# Fitting an antibody to a helical repeat protein

The antibody's variable domains cover a helical surface of a tetratricopeptide repeat protein from Streptomyces goshikiensis, where aromatic and small nonpolar side chains lie among charged ones. All structures and binding outcomes here come from computer predictions, not experiments.

Target: WAAQAFTELLTDHQRVLGNNHPDTLNSRGNLATWRGKAGDPAGAAQAFTELLTDAVRVLGAEHPLVEAVHRAAAYWREKAERGS

Starting antibody: VH: QVQLVQSGAEVKKPGASVKVSCKASGYTFTDYDTNWVRQAPGQGLEWMGLIYPGIGDTNYAQKLQGRVTMTTDTSTSTAYMELRSLRSDDTAVYYCARSEDDDGADYWGQGTLVTVSS VL: DIQMTQSPSSLSASVGDRVTITCKASQNVFLLEGWYQQKPGKAPKRLIYSTSILDSGVPSRFSGSGSGTEFTLTISNLQPEDFATYYCQQPFLFILTFGQGTKLEIK

In silico complex, binder last:
């Protein structure tokens, strides 16, 4: 239920705040985390990779969130590869 | 059973370095993050950073960037935290703690007191 | 940066009481929130993760709830062993942010 609840919350954030609002970017990070925790590390890695592109564009490459997203993508990619 | 056992207490002078070890047992070391968290006397918990031994990736608290290095030896399932250029306000108990998948820290070492006195 | 603010900073209560500790995050944490207990001279012990999931071996008199930016730890039927300091904590992209702590003392 957690992943479904977060998907609904992200949809509300996108509708109300817009796709590039910092809170929407944080929401995408939390949803990607829950996706990995629910047993889809490859999906989490892809979601973080897509988030990275948008975070760089919106916040700039030096922003701490960009760095965290980059590391999260690597973490979930390794978990997906370990499971394959 | 999951266990994290840390090296003993240390007394250091300002400007020195300290390296604390944390030996893990009872789980697959490379599947989990190892965090370092410190607590100054009478103060709260401060996250210092982590290392993920699966790929050797680290993430340090911004306050400590440039002063901290976290490493592992996977053959002995041991994590290390080195803090350089010590100051008196680095006096604290240093904990290692295991986590996975952004769930927070489920198992903690017993703590290592590092005293920095001038 | 996510900031976690706990209230109250200290609390006095009697055995058998029901107490509530509140934690506020500076932004929505999407249920990624937990609670830790620490007794003097000991390492912290995780009690709750993901807002409301009790760790193994934690008594059912502990409960967590919340959503958005506000979270609570509730201890029902307070026992002598529950007098400790409590920390909320939020993981975000592998960064752990702790609240400043709430000291629960016996009245």
């Amino acid at each position: 239920w957690a992943a479904q609840a977060f998907t609904e919350l992200l949809t509300d954030h996108q509708r109300v705040l817009g796709n590039n609002h910092p809170d929407t970017l944080n929401s995408r990070g939390n949803l990607a985390t829950w996706r990995g925790k629910a047993g889809d590390p490859a999906g989490a890695a892809q979601a973080f990779t897509e988030l990275l592109t948008d975070a760089v564009r919106v916040l700039g490459a030096e922003h701490p969130l960009v760095e965290a997203v980059h590391r999260a993508a690597a973490y979930w990619r390794e978990k997906a590869e370990r499971g394959s | 059973q999951v266990q994290l056992v840390q090296s003993g207490a240390e007394v250091k002078k300002p400007g020195a370095s300290v390296k604390v070890s944390c030996k893990a047992s009872g789980y697959t070391f490379t599947d989990y993050d190892t965090n370092w968290v410190r607590q100054a006397p009478g103060q709260g918990l401060e996250w210092m950073g982590l290392i993920y031994p699966g790929i050797g990736d680290t993430n340090y608290a911004q306050k400590l960037q440039g002063r901290v290095t976290m490493t592992t030896d996977t053959s002995t399932s041991t994590a290390y935290m080195e803090l350089r250029s010590l100051r008196s306000d680095d006096t604290a108990v240093y904990y290692c703690a295991r986590s996975e998948d952004d769930d927070g820290a489920d198992y903690w070492g017993q703590g290592t007191l590092v005293t920095v006195s001038s | 940066d996510i900031q976690m603010t706990q209230s109250p900073s200290s609390l006095s209560a009697s055995v058998g009481d029901r107490v509530t500790i509140t934690c506020k995050a500076s932004q929505n944490v999407f249920l990624l929130e937990g609670w830790y207990q620490q007794k003097p001279g000991k390492a912290p012990k995780r009690l709750i993760y993901s807002t409301s999931i009790l760790d193994s071996g934690v008594p059912s008199r502990f409960s967590g709830s919340g959503s958005g930016t506000e979270f609570t730890l509730t201890i029902s039927n307070l026992q002598p062993e529950d007098f400790a300091t409590y920390y909320c904590q939020q993981p975000f992209l592998f960064i752990l942010t702790f609240g400043q702590g709430t000291k629960l003392e016996i009245k």

Numbering runs sequentially along each chain, not by an antibody convention. Each design is made from and compared with the best so far, called the reference.

## Heavy-chain asparagine 59 to tyrosine and aspartate 101 to valine

Would these substitutions disrupt binding?

Result: Yes, predicted binding weakens, and the antibody cannot be placed reliably. Asn59 rests against target Arg71 in the reference, while Asp101 hydrogen-bonds to target Lys37 and Tyr75 and forms a salt bridge with Lys79. Valine cannot supply that charge, though the bulky tyrosine may also contribute.

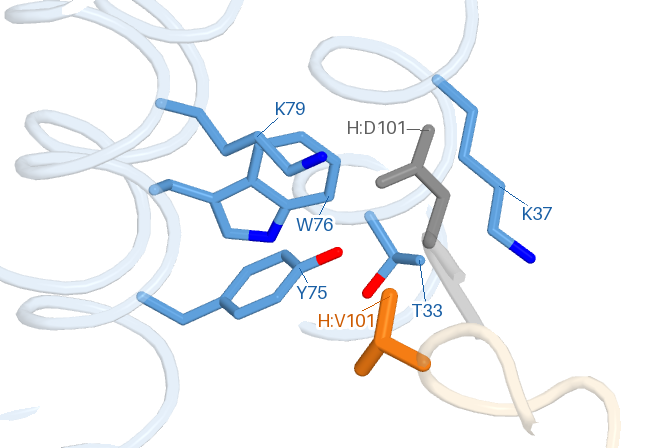
Heavy-chain aspartate 101 (old, gray) to valine (new, orange), with target Lys37, Tyr75 and Lys79 (blue). In every panel, a dashed line is a polar contact in that particular model; some don't hold up in repeat predictions, and the text doesn't count them.

## Light-chain phenylalanine 30 to histidine and phenylalanine 92 to proline

Does this version improve on the reference?

Result: No, predicted binding declines sharply, leaving no dependable pose. Phe30 covers target Phe6 and Leu9 in the reference, and Phe92 meets target Asn26, Asn30 and Leu65. Lost packing or a loop bent by proline could be responsible.

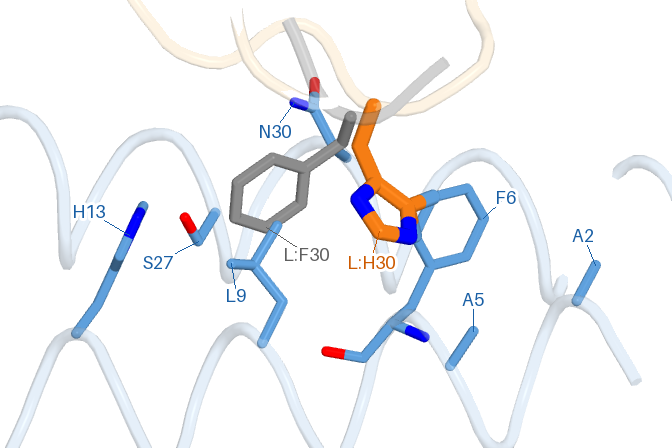
Light-chain phenylalanine 30 to histidine, near target Phe6, Leu9 and Asn30.

## Heavy-chain aspartate 101 to alanine and aspartate 103 to glutamine

What's the binding verdict here?

Result: Unfavorable, with much weaker predicted binding and an uncertain placement. These CDR-H3 aspartates pair with target Lys79 and Lys37, respectively. Neither replacement is charged, which suggests that the lysines need acidic partners.

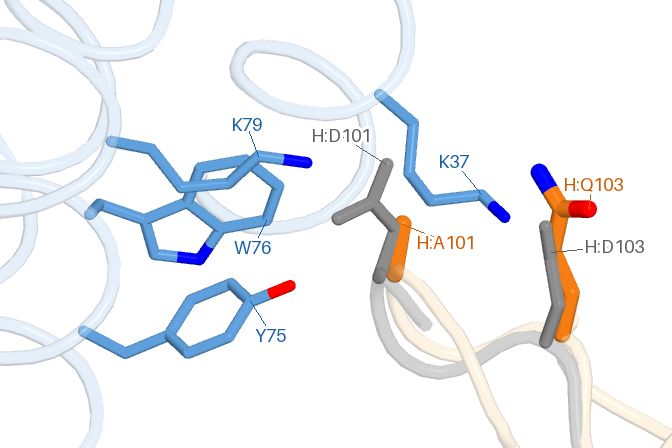
Heavy-chain aspartate 101 to alanine and aspartate 103 to glutamine, overlaid on the earlier pose by target Lys37 and Lys79.

## Heavy-chain aspartate 31 to glutamine and light-chain phenylalanine 30 to asparagine

What's the verdict on this pair?

Result: Favorable. Predicted binding improves, and this design becomes the reference. Gln31 still touches target Arg82 but loses the salt bridge. Light-chain Asn30 packs less extensively than phenylalanine, while keeping the backbone hydrogen bond to target Trp34. These contacts do not explain the gain.

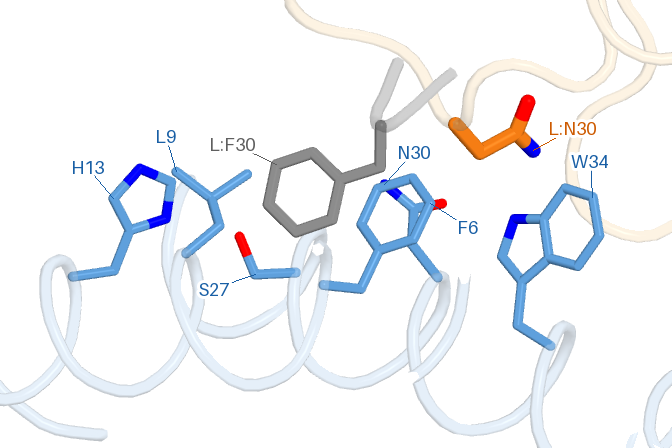
Light-chain phenylalanine 30 to asparagine, near target Phe6, Asn30 and Trp34.

## Light-chain phenylalanine 92 to aspartate and leucine 93 to tyrosine

If both are introduced, what happens to binding?

Result: Predicted binding falls steeply, and no convincing pose emerges. In the reference, Phe92 lies on target Leu65, and Leu93 on target Phe48 and Ala68. This nonpolar patch probably suits a charge poorly, and may lack room for tyrosine.

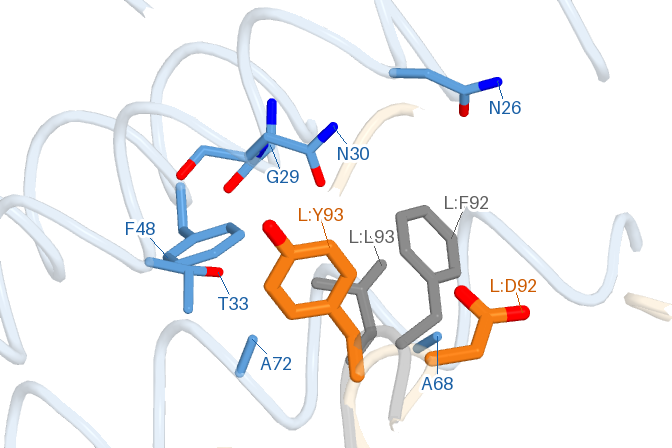
Light-chain phenylalanine 92 to aspartate and leucine 93 to tyrosine, overlaid on the earlier pose by target Asn26, Phe48 and Ala68.

## Heavy-chain aspartate 33 to phenylalanine and isoleucine 55 to phenylalanine

Is binding lower or higher afterward?

Result: Higher in the prediction, so both substitutions carry forward. Where Asp33 only grazes target Tyr75, Phe33 packs against it and Arg71. Phe55 keeps isoleucine's contact with target Ala74 and trades Glu78 for Tyr75. Surrounding that tyrosine with rings plausibly outweighs the hydrogen bonds lost to target Arg71 and Arg82.

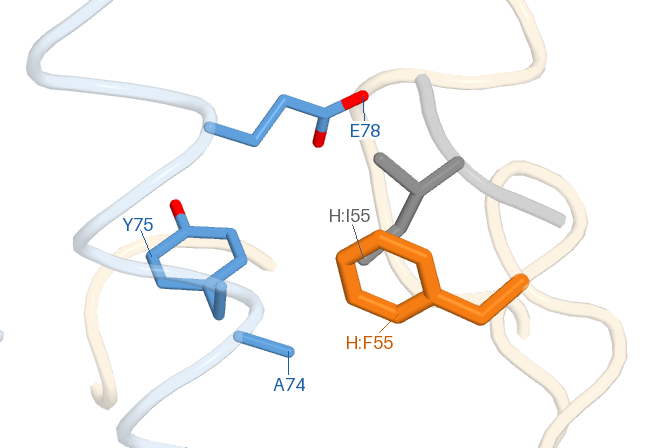
Heavy-chain isoleucine 55 to phenylalanine, near target Ala74, Tyr75 and Glu78.

## Heavy-chain phenylalanine 55 to isoleucine and glutamate 100 to phenylalanine

Would this combination disrupt binding?

Result: Yes, binding is predicted to weaken. Ile55 returns to target Glu78 and gives up Tyr75, while Phe100, like the glutamate, only skims target Tyr75 and Lys79. Heavy-chain Gln31 also loses a hydrogen bond to target Arg82. This fits a useful ring at 55 without isolating its effect.

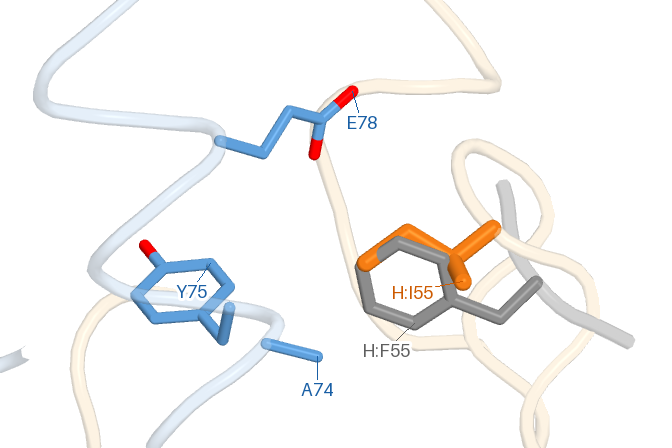
Heavy-chain phenylalanine 55 to isoleucine, near target Ala74, Tyr75 and Glu78.

## Heavy-chain aspartate 103 to proline and light-chain leucine 31 to phenylalanine

Does this design bind better than the reference?

Result: No, computed binding drops greatly. Pro103 forfeits the salt bridge to target Lys37. Phe31 keeps target Phe6 and trades Trp1 for Ala2 and Trp34, but light-chain Asn30 and Leu32 lose their hold on that Trp34. Either disturbance could outweigh the new packing.

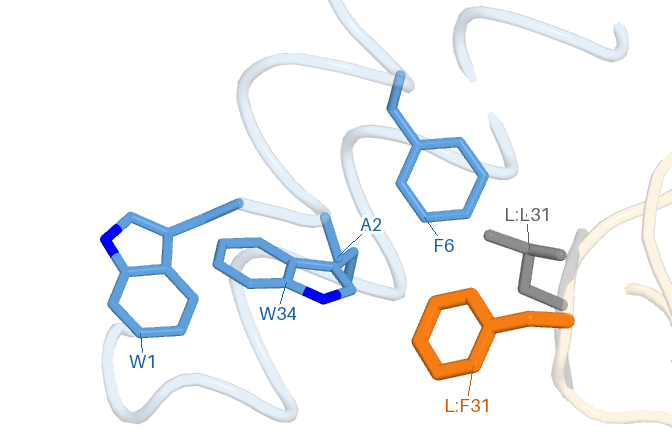
Light-chain leucine 31 to phenylalanine, near target Trp1, Phe6 and Trp34.

## Light-chain asparagine 30 to alanine and phenylalanine 94 to arginine

What's the binding verdict on these substitutions?

Result: Unfavorable, with far weaker predicted binding and no trustworthy pose. Alanine shortens a side chain that touches target Phe6 and Asn30. Arginine replaces a ring lying on target Ala72 and Tyr75, plausibly bringing positive charge to an already basic region.

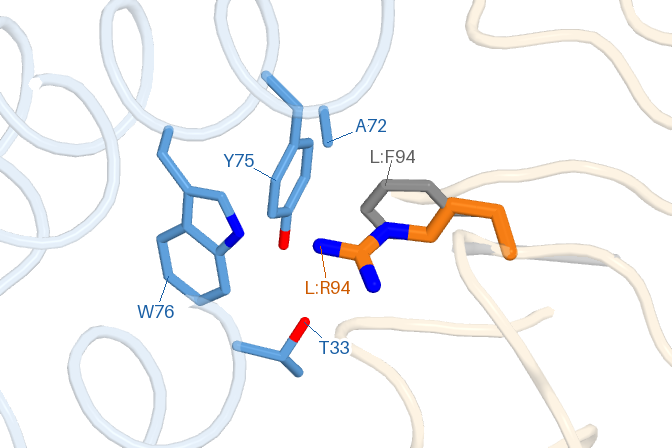
Light-chain phenylalanine 94 to arginine, near target Ala72, Tyr75 and Trp76.

## Heavy-chain leucine 50 to isoleucine and light-chain phenylalanine 92 to leucine

What's the verdict on these conservative changes?

Result: Unfavorable, as predicted binding falls a long way. Ile50 loses leucine's faint contact with target Arg71. Leu92 leaves target Asn26 and Leu65 and only brushes Asn30. New hydrogen bonds elsewhere do not compensate, suggesting that position 92 needs phenylalanine's reach as well as its hydrophobicity.

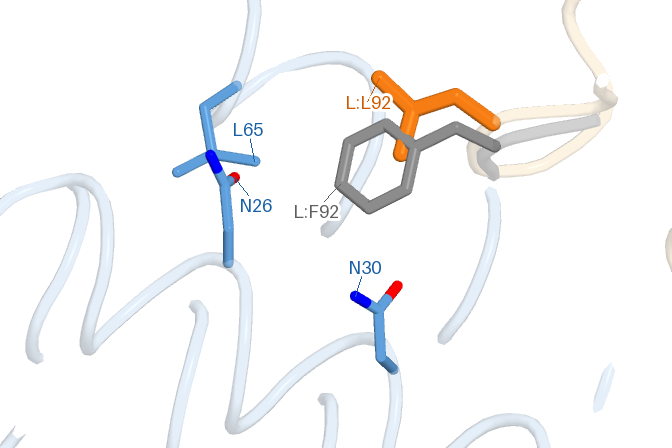
Light-chain phenylalanine 92 to leucine, near target Asn26, Asn30 and Leu65.

## Heavy-chain asparagine 59 to glycine and light-chain asparagine 30 to glutamine

With these in place, what happens to binding?

Result: Predicted binding increases, making this the new reference. Gly59 largely lets go of target Arg71. The longer Gln30 keeps asparagine's contacts, reaches target Leu9 and Ser27, and hydrogen-bonds to target Ser27 and Asn30. An amide seems suited to this partly polar site, though glycine may share the credit.

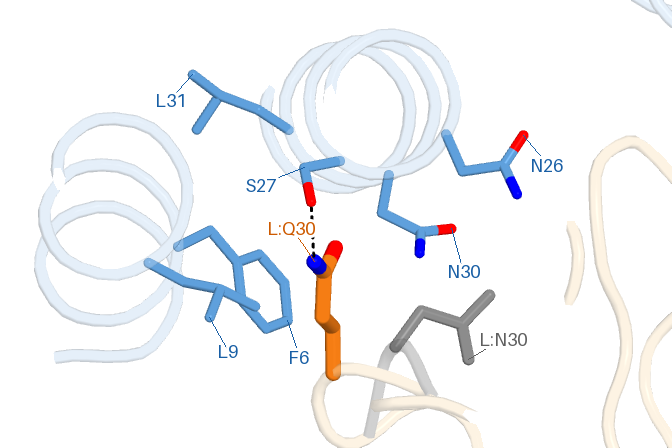
Light-chain asparagine 30 to glutamine, near target Leu9, Ser27 and Asn30.

## Heavy-chain aspartate 102 to histidine and light-chain asparagine 28 to tryptophan

Do these substitutions leave binding lower or higher?

Result: Lower, as modelled. His102 keeps target Thr33, adds Phe48 and hydrogen-bonds to Trp76, while Trp28 firms up a marginal contact with target Leu9. However, light-chain Phe92 loses target Asn30, and light-chain Leu93 loses target Gly29 and Val69. The added bulk may unseat CDR-L3.

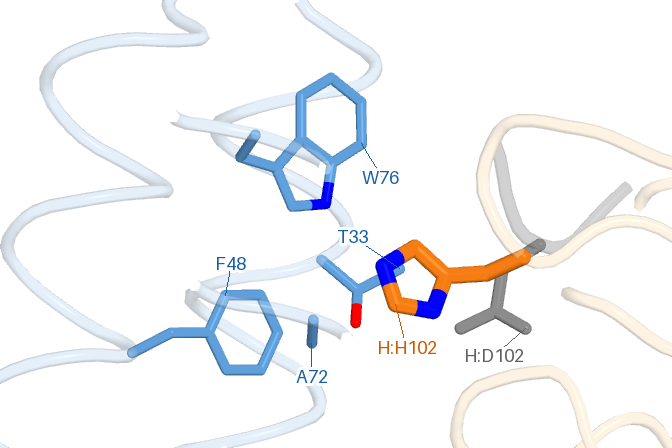
Heavy-chain aspartate 102 to histidine, near target Thr33, Phe48 and Trp76.

## Heavy-chain phenylalanine 33 to glutamine and light-chain serine 50 to glutamine

Would the two glutamines disrupt binding?

Result: Yes, predicted binding suffers. Light-chain Gln50 packs on target Trp34 and Lys37, which serine scarcely reaches. Gln33 keeps target Tyr75 but loses Arg71, as do heavy-chain Leu50 and Thr58. The ring at 33 may help hold that arginine in place.

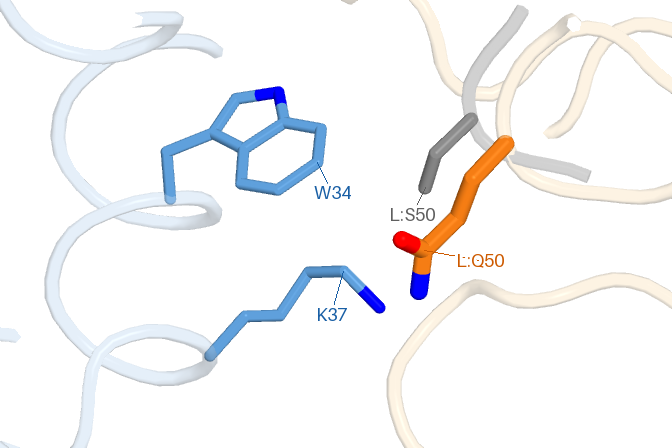
Light-chain serine 50 to glutamine, near target Trp34 and Lys37.

## Heavy-chain glutamine 31 to tyrosine and light-chain glutamine 30 to asparagine

Compared with the reference, has binding improved?

Result: No, predicted binding is on a par, and the reference stays. Tyr31 rests on target Arg82 as glutamine does. Light-chain Asn30 lacks glutamine's side-chain hydrogen bonds, but light-chain Asn28 gains one to target Asn30. Glutamine's extra bonds therefore look replaceable, unless the tyrosine offsets their loss.

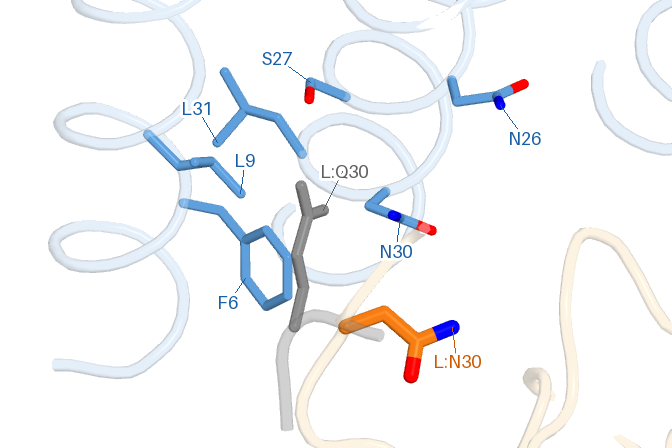
Light-chain glutamine 30 to asparagine, near target Phe6, Ser27 and Asn30.

## Heavy-chain leucine 50 to proline and aspartate 102 to glutamate

What's the binding verdict this time?

Result: Unfavorable, with weaker predicted binding. Glu102 adds a hydrogen bond to target Thr33, and Pro50 still touches target Arg71. Yet heavy-chain Asp57 and Thr58 lose that arginine, even as light-chain Leu93 gains a backbone bond to it. Proline may distort CDR-H2.

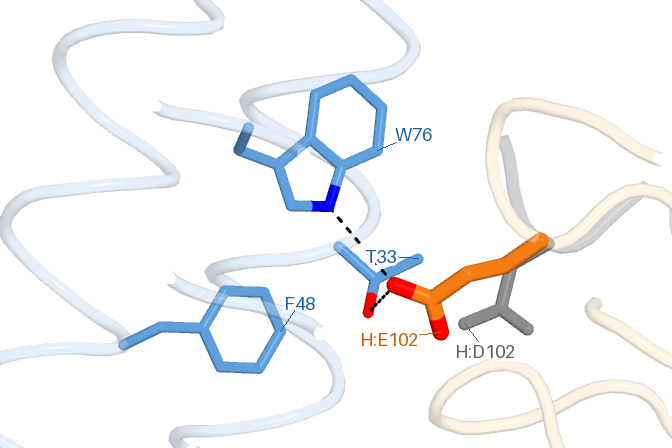
Heavy-chain aspartate 102 to glutamate, near target Thr33, Phe48 and Trp76.

## Heavy-chain threonine 30 to tyrosine and light-chain leucine 31 to tryptophan

What's the verdict on these larger side chains?

Result: Unfavorable, since computed binding weakens. Tyr30, like threonine, hardly meets target Glu78. Trp31 packs on target Phe6 and Trp34, where leucine only grazes Trp34. The contacts leave the decline unexplained.

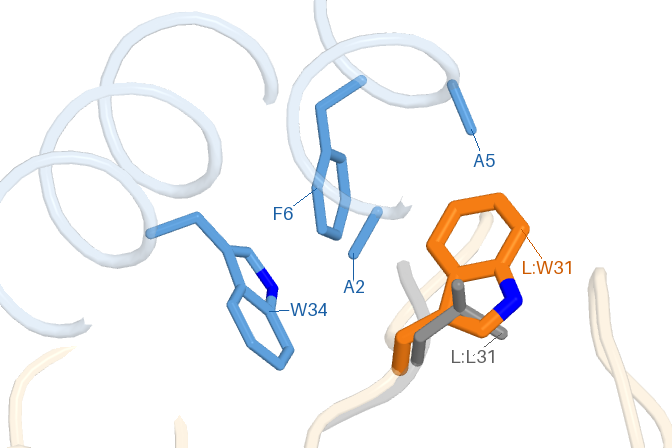
Light-chain leucine 31 to tryptophan, near target Phe6 and Trp34.

## What the target asks of a binder

The best design carries heavy-chain Gln31, Phe33, Phe55 and Gly59 with light-chain Gln30. It is predicted to bind far better than the starting antibody, with a confidently modelled interface.

Final antibody: VH: QVQLVQSGAEVKKPGASVKVSCKASGYTFTQYFTNWVRQAPGQGLEWMGLIYPGFGDTGYAQKLQGRVTMTTDTSTSTAYMELRSLRSDDTAVYYCARSEDDDGADYWGQGTLVTVSS VL: DIQMTQSPSSLSASVGDRVTITCKASQNVQLLEGWYQQKPGKAPKRLIYSTSILDSGVPSRFSGSGSGTEFTLTISNLQPEDFATYYCQQPFLFILTFGQGTKLEIK

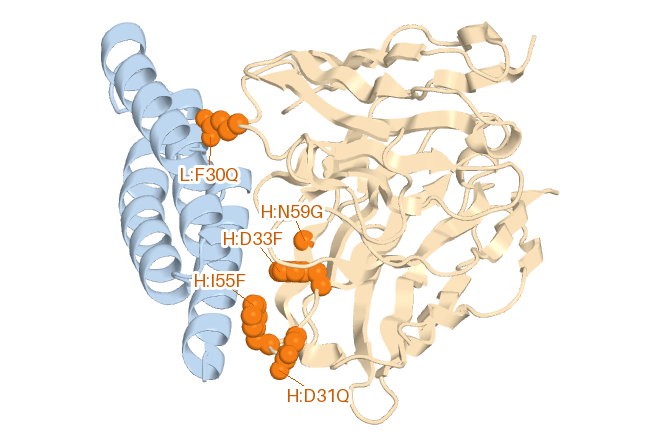
The final complex, with the target pale blue, the antibody pale orange and side chains that differ from the start as orange spheres.

Because substitutions came in pairs, preferences at single positions are inferences. The predictions favor aspartates at heavy-chain 101 and 103, facing target Lys79 and Lys37, and phenylalanines at heavy-chain 33 and 55 around target Tyr75, with Phe33 also covering target Arg71.

On the light chain, they favor a nonpolar CDR-L3: Phe92 on target Leu65, Leu93 against target Phe48, Ala68 and Val69, and Phe94 on target Ala72 and Tyr75. Light-chain 30 suits glutamine or asparagine, with its backbone bonded to target Trp34.

The predictions argue against neutralizing those aspartates, putting charge or smaller side chains into that CDR-L3 stretch, introducing proline at the interface, or enlarging light-chain Leu31 merely to add contacts.